The target is elongation factor Ts from Candidatus Giovannonibacteria, or possibly one domain of it. Its binding site combines the end of a helix with neighbouring strands and loops.

Target sequence: MTVSADSVKRLRELTGASVALCKKALEEAEGDTDKAIALLQKSSEAVALKKAERKTGAGVIDSYIHVNRRVGVLLELRCETDFVAKNAEFQALAHDLALHIAGMAPEDVIALMAQPYVKDPSTSIEELIKRAIGRFGEKIEVARFTRYEV

The starting design is a 71-residue minibinder: DPEIPYTDNQVSVRVEIAGEVADKALRREGISRFQRRRVLRKLERELRRNRTKLQPQFIQRVIDRLVREAQ

Co-folded model of the target and the binder:
């Protein structure tokens, strides 16, 4: 079964999964994008469960200060290694989470994880992070955040 | 209809986020810079007019409609 580069690219854009995972999922799905999405979701959830026991020794601190200077967020997003912490997509995730927190004002990490993602409400923050765990192959967690508003 | 109204700051941040999402969608559809500015101004006005309803699903519905209308 041959999987085209265009279908892998489209699946990666839809799901955010790694190229390797997208290619494998499309191969198992025999080119069926809906089946491949389901396979990736199941795989991402299994990887997230396996990683839950690991320690997070790396990560980034990111912040967001709203243009009016009256809302500010500081966020710690952790992962296992500096290679992931330095990755541009991981850092973009941290910034997107800081922005989400600024807008959605969750009380704590538990509340945050249950919220619909402000930029794509078809997924929760928990699901967004599980997808990132599957994509990077490392445990990823929001360790803490704080939000100020004046 | 939330039990506690959104603060002015929450509205401001959500409008900013909505603009970012909409601009990305408009660029993906090939909409000109001039028209994107017009759509983004219309988006902001509509969201502020509906400030008690700024849950992510509502925001996304407004974005989807305005992007479709710009095509």

The binder's first helix runs from a polar patch at target N68 and E149, past H66 and G103, to L99, V118 and K119. Its third helix rests against the target loop carrying P121. All structures and outcomes here are computed, and none has been confirmed by experiment.

According to the prediction, the I17F and P56L variant binds the target far worse than the starting design. Binder I17, in the first helix, lies against target L99, V118 and K119, while P56, in the third, meets M104, V118 and P121. The variant cannot be placed reliably on the target. Larger side chains may crowd the surface around V118, but neither mutation can be blamed alone.

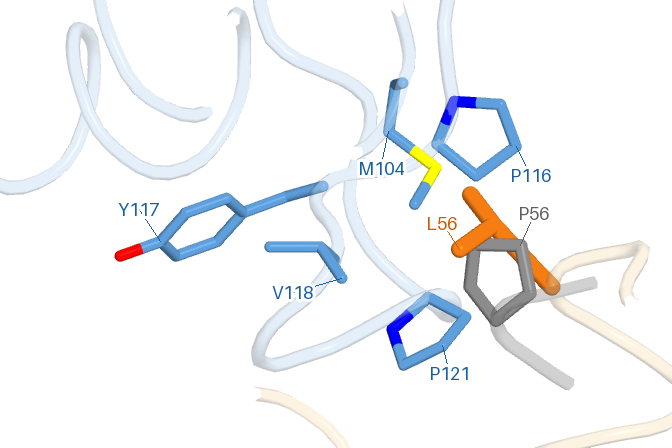
P56L is shown near target M104, V118 and P121, with the old side chain gray, the new one orange and target residues blue. Only one of the repeated predictions is pictured each time, with dashes for its possible hydrogen bonds; the text goes by what most predictions agree on, which may be fewer bonds.

What V13L with Q57K does to predicted binding is weaken it sharply. Binder V13 nestles among target H66, V71, A102 and G103, and Q57 touches P121 from the third helix. No dependable complex emerges after the change. Leucine may be too long for the valine's niche, although the new lysine could also contribute.

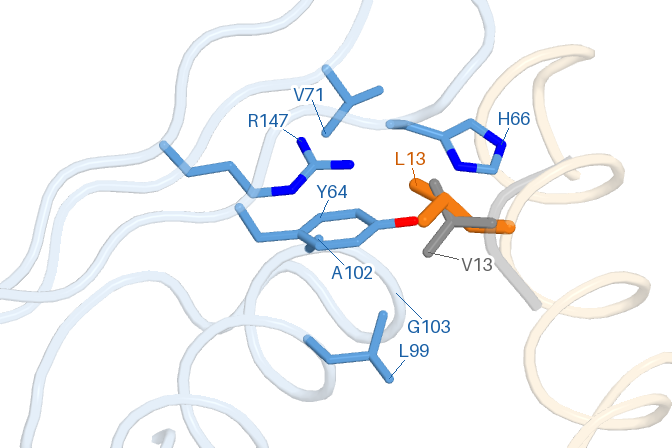
V13L is shown among target H66, V71, A102 and G103.

Here is the computed call for N9Q with Q10K: binding is down. Binder N9, early in the first helix, hydrogen bonds to target N68, E149 and the V150 backbone. The longer glutamine lies against R70, V71 and E149 but keeps only the bond to N68. Binder K10 reaches target A105, which Q10 only grazed. The lost hydrogen bonds are a plausible cause, though the mutations are not separated.

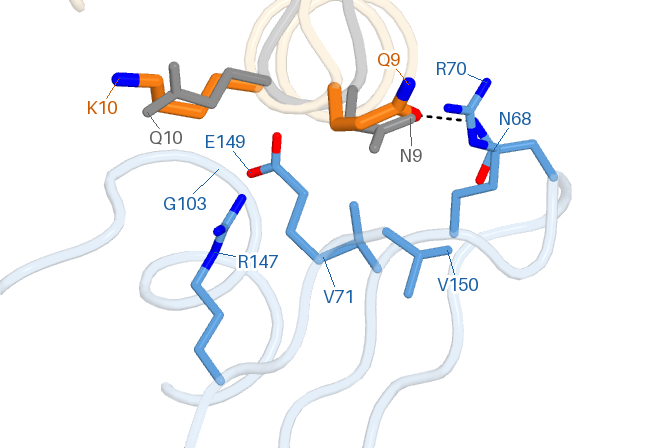
N9Q and Q10K are shown with target N68, R70, V71, E149 and V150.

The I17L variant is predicted to bind far worse than the current lead, still the starting design. Leucine retains target L99 and V118 but loses K119. Since these side chains are equal in size and similarly hydrophobic, the position of the branch probably matters to the fit.

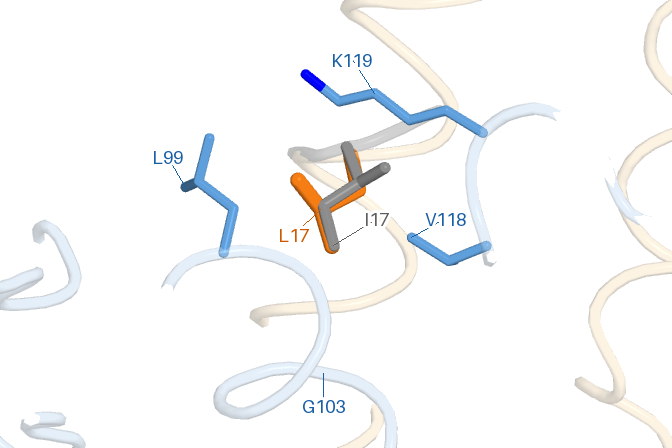
I17L is shown beside target L99, V118 and K119.

The modelled effect of N9L with P56T is to weaken binding greatly, leaving no trustworthy bound arrangement. A leucine side chain cannot make the hydrogen bonds of binder N9 to target N68, E149 and V150. Threonine also brings a hydroxyl to where P56 met the nonpolar target residues M104, V118 and P121. Either change could be costly.

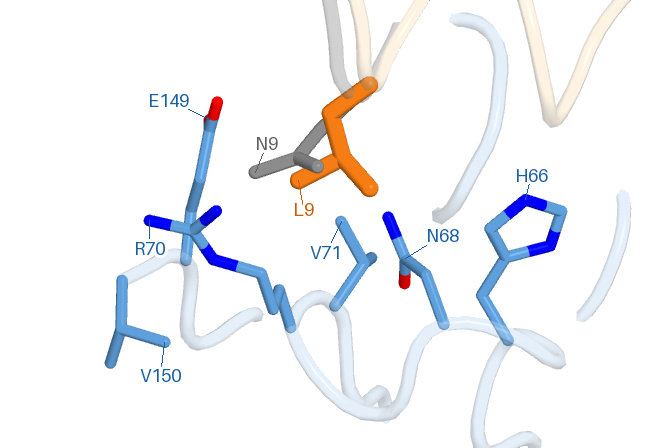
N9L is shown with target N68, V71, E149 and V150.

For E20I with K42E, the prediction is that binding is up. Binder E20, in the first helix, gives up a salt bridge to target K119, and isoleucine only brushes L99 and K119. Position 42, in the second helix, has no lasting target contact in either form. Binder R14 also stops packing against target G103, and I17 against K119, so that last contact appears dispensable. The contacts do not explain the gain. Both mutations are carried forward.

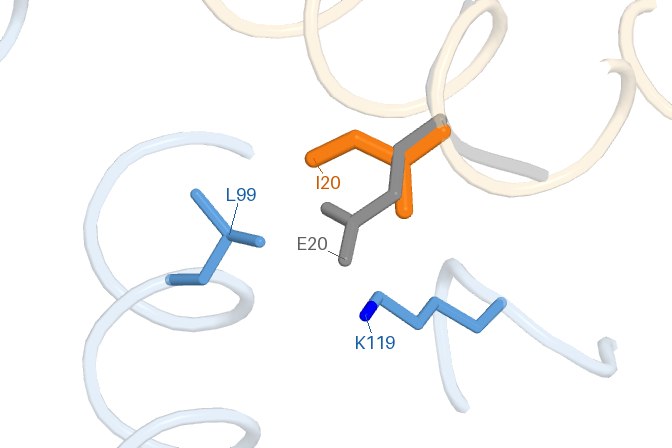
E20I is shown near target L99 and K119.

By the prediction, the I20L variant binds about as well as the current lead. Leucine skims target L99, where isoleucine skimmed both L99 and K119. Branching seems to matter little at this edge of the interface, and I20 stays.

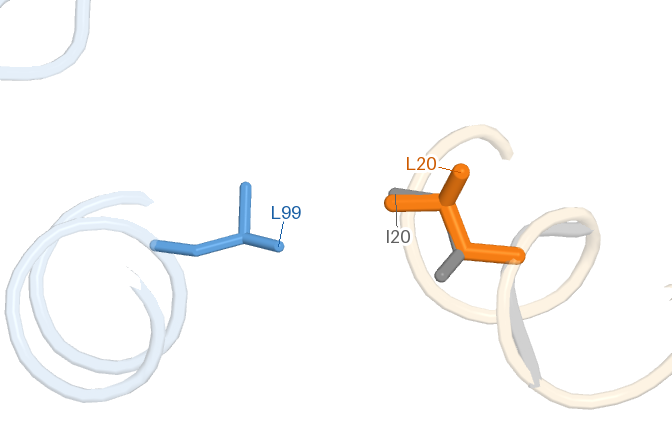
I20L is shown near target L99, with the old binder laid onto the new pose.

What Q10I with R14Y does to expected binding is weaken it severely. In the first helix, binder Q10 lightly touches target R147 and E149, while R14 hydrogen bonds to the G103 backbone and leans on M104. The variant's placement is too uncertain to read contacts from. A rigid aromatic ring may fit poorly against the target's helix end, but its effect cannot be separated from that of Q10I.

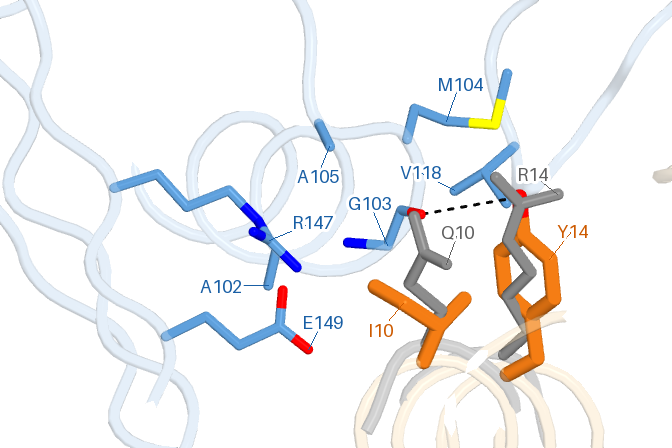
R14Y and Q10I are shown with target G103, M104, R147 and E149.

The computed call for I17V with Q60L is that binding is far down. Binder V17 still meets target L99 and V118, and L60, in the third helix, meets P121 as glutamine did. The unchanged partners leave the drop unexplained, though valine, one carbon smaller than isoleucine, may fill the space less well.

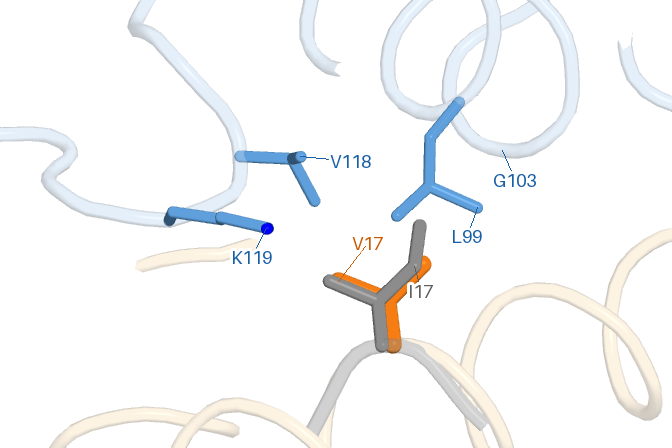
I17V is shown beside target L99, V118 and K119.

According to the prediction, the R14M variant binds better than the current lead. Arginine's hydrogen bond to the target G103 backbone and its contact with M104 give way to methionine packing against G103. Binder Q10 now bonds to that backbone, while T7 gains packing against target E149 and I17 regains K119. Glycine leaves the backbone exposed, and a flexible, uncharged side chain may cover it well while letting Q10 supply the hydrogen bond. R14M joins the lead.

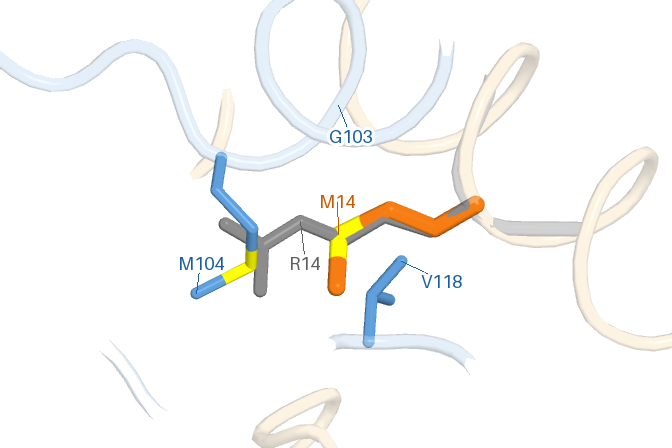
R14M is shown near target G103, M104 and V118, with the old binder laid onto the new pose.

The predicted effect of Q10E with E16D is to weaken binding greatly. Glutamate at binder position 10 cannot donate glutamine's hydrogen bond to the target G103 backbone, and it puts a negative charge near E149. The shorter D16 still touches target H66 from the first helix. Elsewhere, binder Q57 gains target P116 and I17 loses K119. Repulsion and the missing bond are likely costs, though E16D may share the blame.

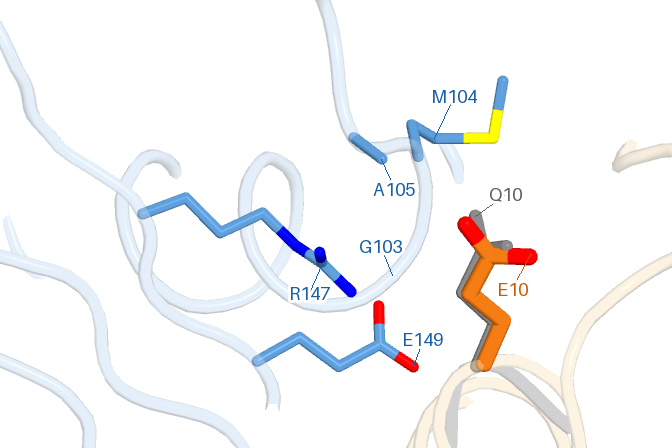
Q10E is shown with target G103, R147 and E149.

Here is the modelled call for I20Q: binding is essentially flat. Glutamine forms a hydrogen bond to target K119, which isoleucine only grazed. At the rim of an interface, such a bond may do little more than replace bonds to water. The current lead keeps I20.

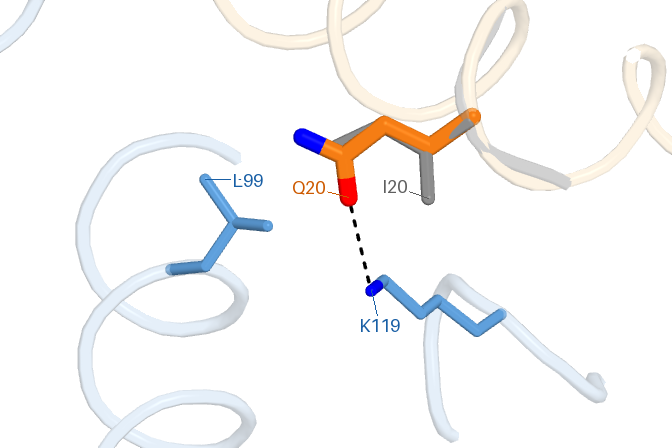
I20Q is shown near target L99 and K119.

The V13T variant is expected to bind far worse than the current lead, and no convincing complex is found for it. Threonine has nearly the shape of valine but swaps a methyl for a hydroxyl. Enclosed by target H66, V71, A102 and G103, that hydroxyl would probably shed water without finding a good partner.

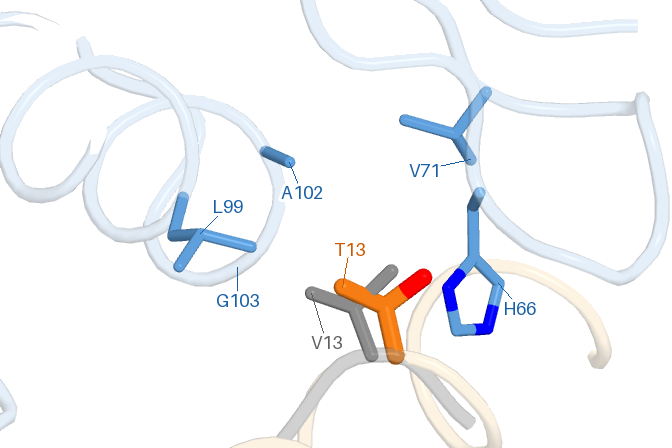
V13T is shown among target H66, V71, A102 and G103.

What I17Q with I20L does to computed binding is weaken it sharply. Binder Q17 keeps target L99 but loses V118 and K119, and L20 makes no consistent contact. Binder M14 also leaves target G103, while E16 gains a hydrogen bond to H66. Because I20L alone was neutral in an earlier lead, the likelier cause is the polar amide on a hydrophobic patch.

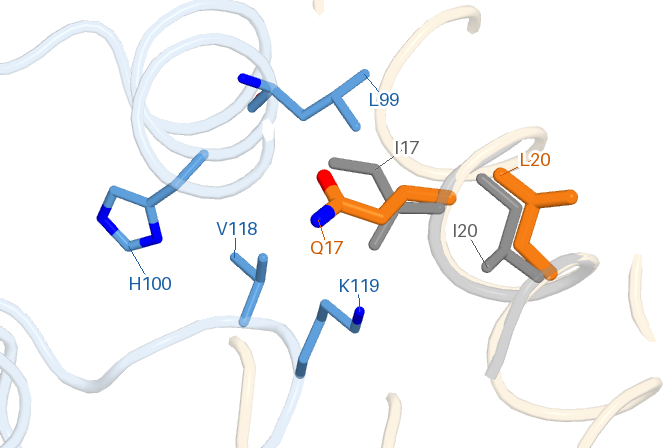
I17Q and I20L are shown with target L99, H100, V118 and K119.

For P5D with M14L, the predicted call is that binding is up. Binder L14 sits against target G103 as methionine did, and position 5, in the opening loop, has no stable target contact before or after. In the third helix, P56 and Q57 both gain target P116, suggesting that the binder seats more snugly. Which mutation brings this about is unresolved, and both are kept.

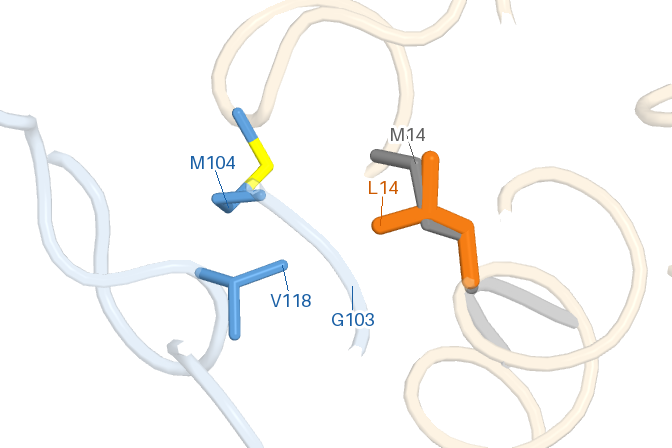
M14L is shown near target G103, M104 and V118.

According to the prediction, the L14R and I20E variant binds worse than the current lead. These starting residues restore the hydrogen bond to the target G103 backbone and the salt bridge to K119, and R14 still packs against G103. However, binder Q10 loses its own bond to G103, and P56 and Q57 lose target P116. Arginine may compete with Q10, consistent with R14M, although the share of I20E is unknown.

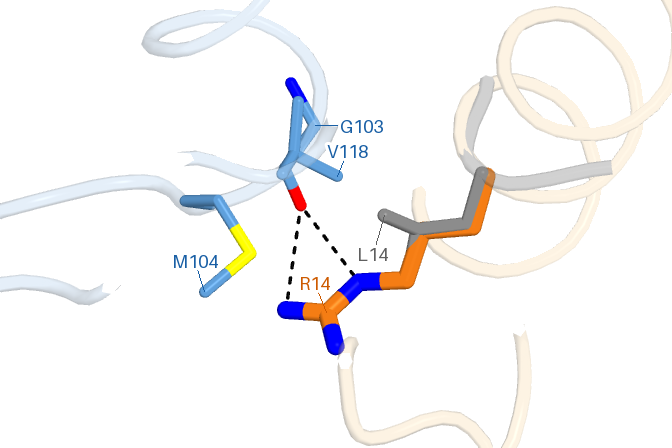
L14R is shown near target G103, M104 and V118.

Together, T7S and I20L leave modelled binding about as it is. In the loop before the binder's first helix, serine keeps threonine's hydrogen bond to target E149 but loses the packing against it. Binder L20 only brushes target L99. The hydroxyl seems to be the useful part of position 7, and neither mutation is adopted.

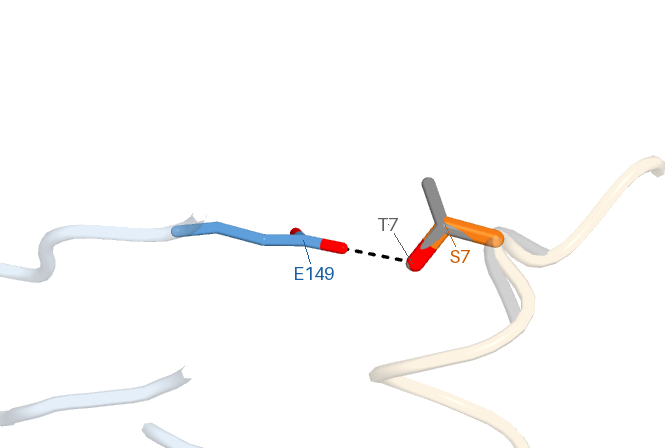
T7S is shown beside target E149.

The computed call for Q10Y with E16D is that binding is far down. Tyrosine loses the hydrogen bond to target G103 and merely grazes G103 and E149, while D16 stays against H66. Binder T7 loses both its bond and its packing with target E149, and P56 loses P116. The bulky ring may displace the neighbouring loop, but E16D is present in this drop and the one with Q10E, so it remains a suspect.

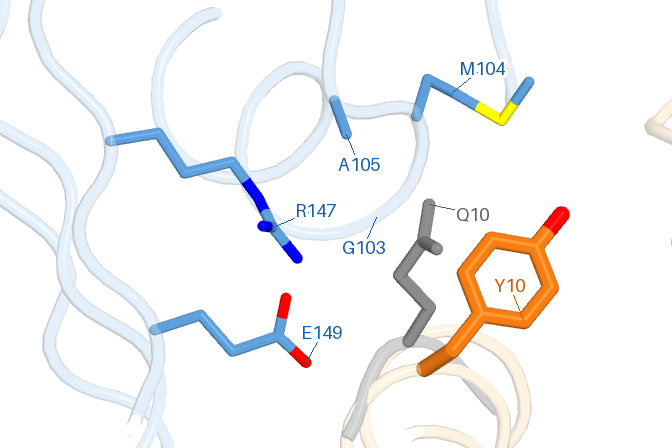
Q10Y is shown with target G103, A105, R147 and E149.

The best design overall carries P5D, R14L, E20I and K42E. It is predicted to bind far better than the starting design, with a confidently modelled interface.

Final sequence: DPEIDYTDNQVSVLVEIAGIVADKALRREGISRFQRRRVLRELERELRRNRTKLQPQFIQRVIDRLVREAQ

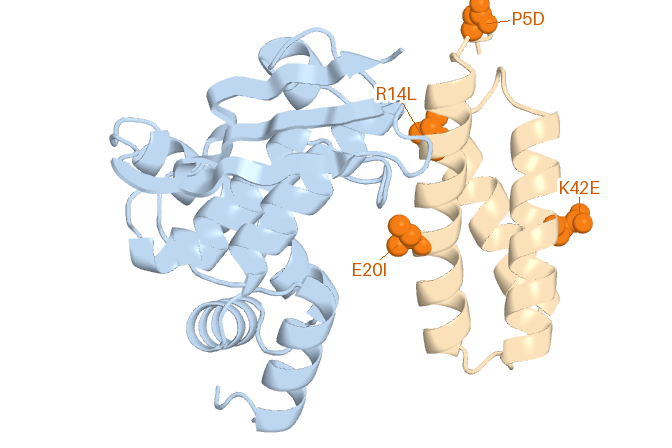
The final complex is shown with the target pale blue, the binder pale orange and the side chains that differ from the start as orange spheres.

Against this target, the predictions favor a first helix with closely fitted hydrophobic side chains: valine at binder position 13, among target H66, V71, A102 and G103, and isoleucine at 17, against L99, V118 and K119. Even the similar residues threonine at 13 and leucine at 17 are strongly disfavored. At 14, they favor methionine or leucine over arginine to cover target G103. The best design also holds binder P56, Q57 and Q60 against the target loop around P121, though these positions are only changed alongside others.

At the polar end, the predictions favor asparagine at binder position 9 for target N68, E149 and V150, glutamine at 10 for the G103 backbone, and a small hydroxyl side chain at 7 for E149, with binder S12 and E16 retained beside target H66. Position 20 accepts isoleucine, leucine or glutamine and shows no need for a salt bridge to target K119. On the less certain evidence of paired mutations, the things to avoid are aromatic rings at 10, 14 and 17, a polar residue at 17, a shortened side chain at 16, and negative charge next to target E149.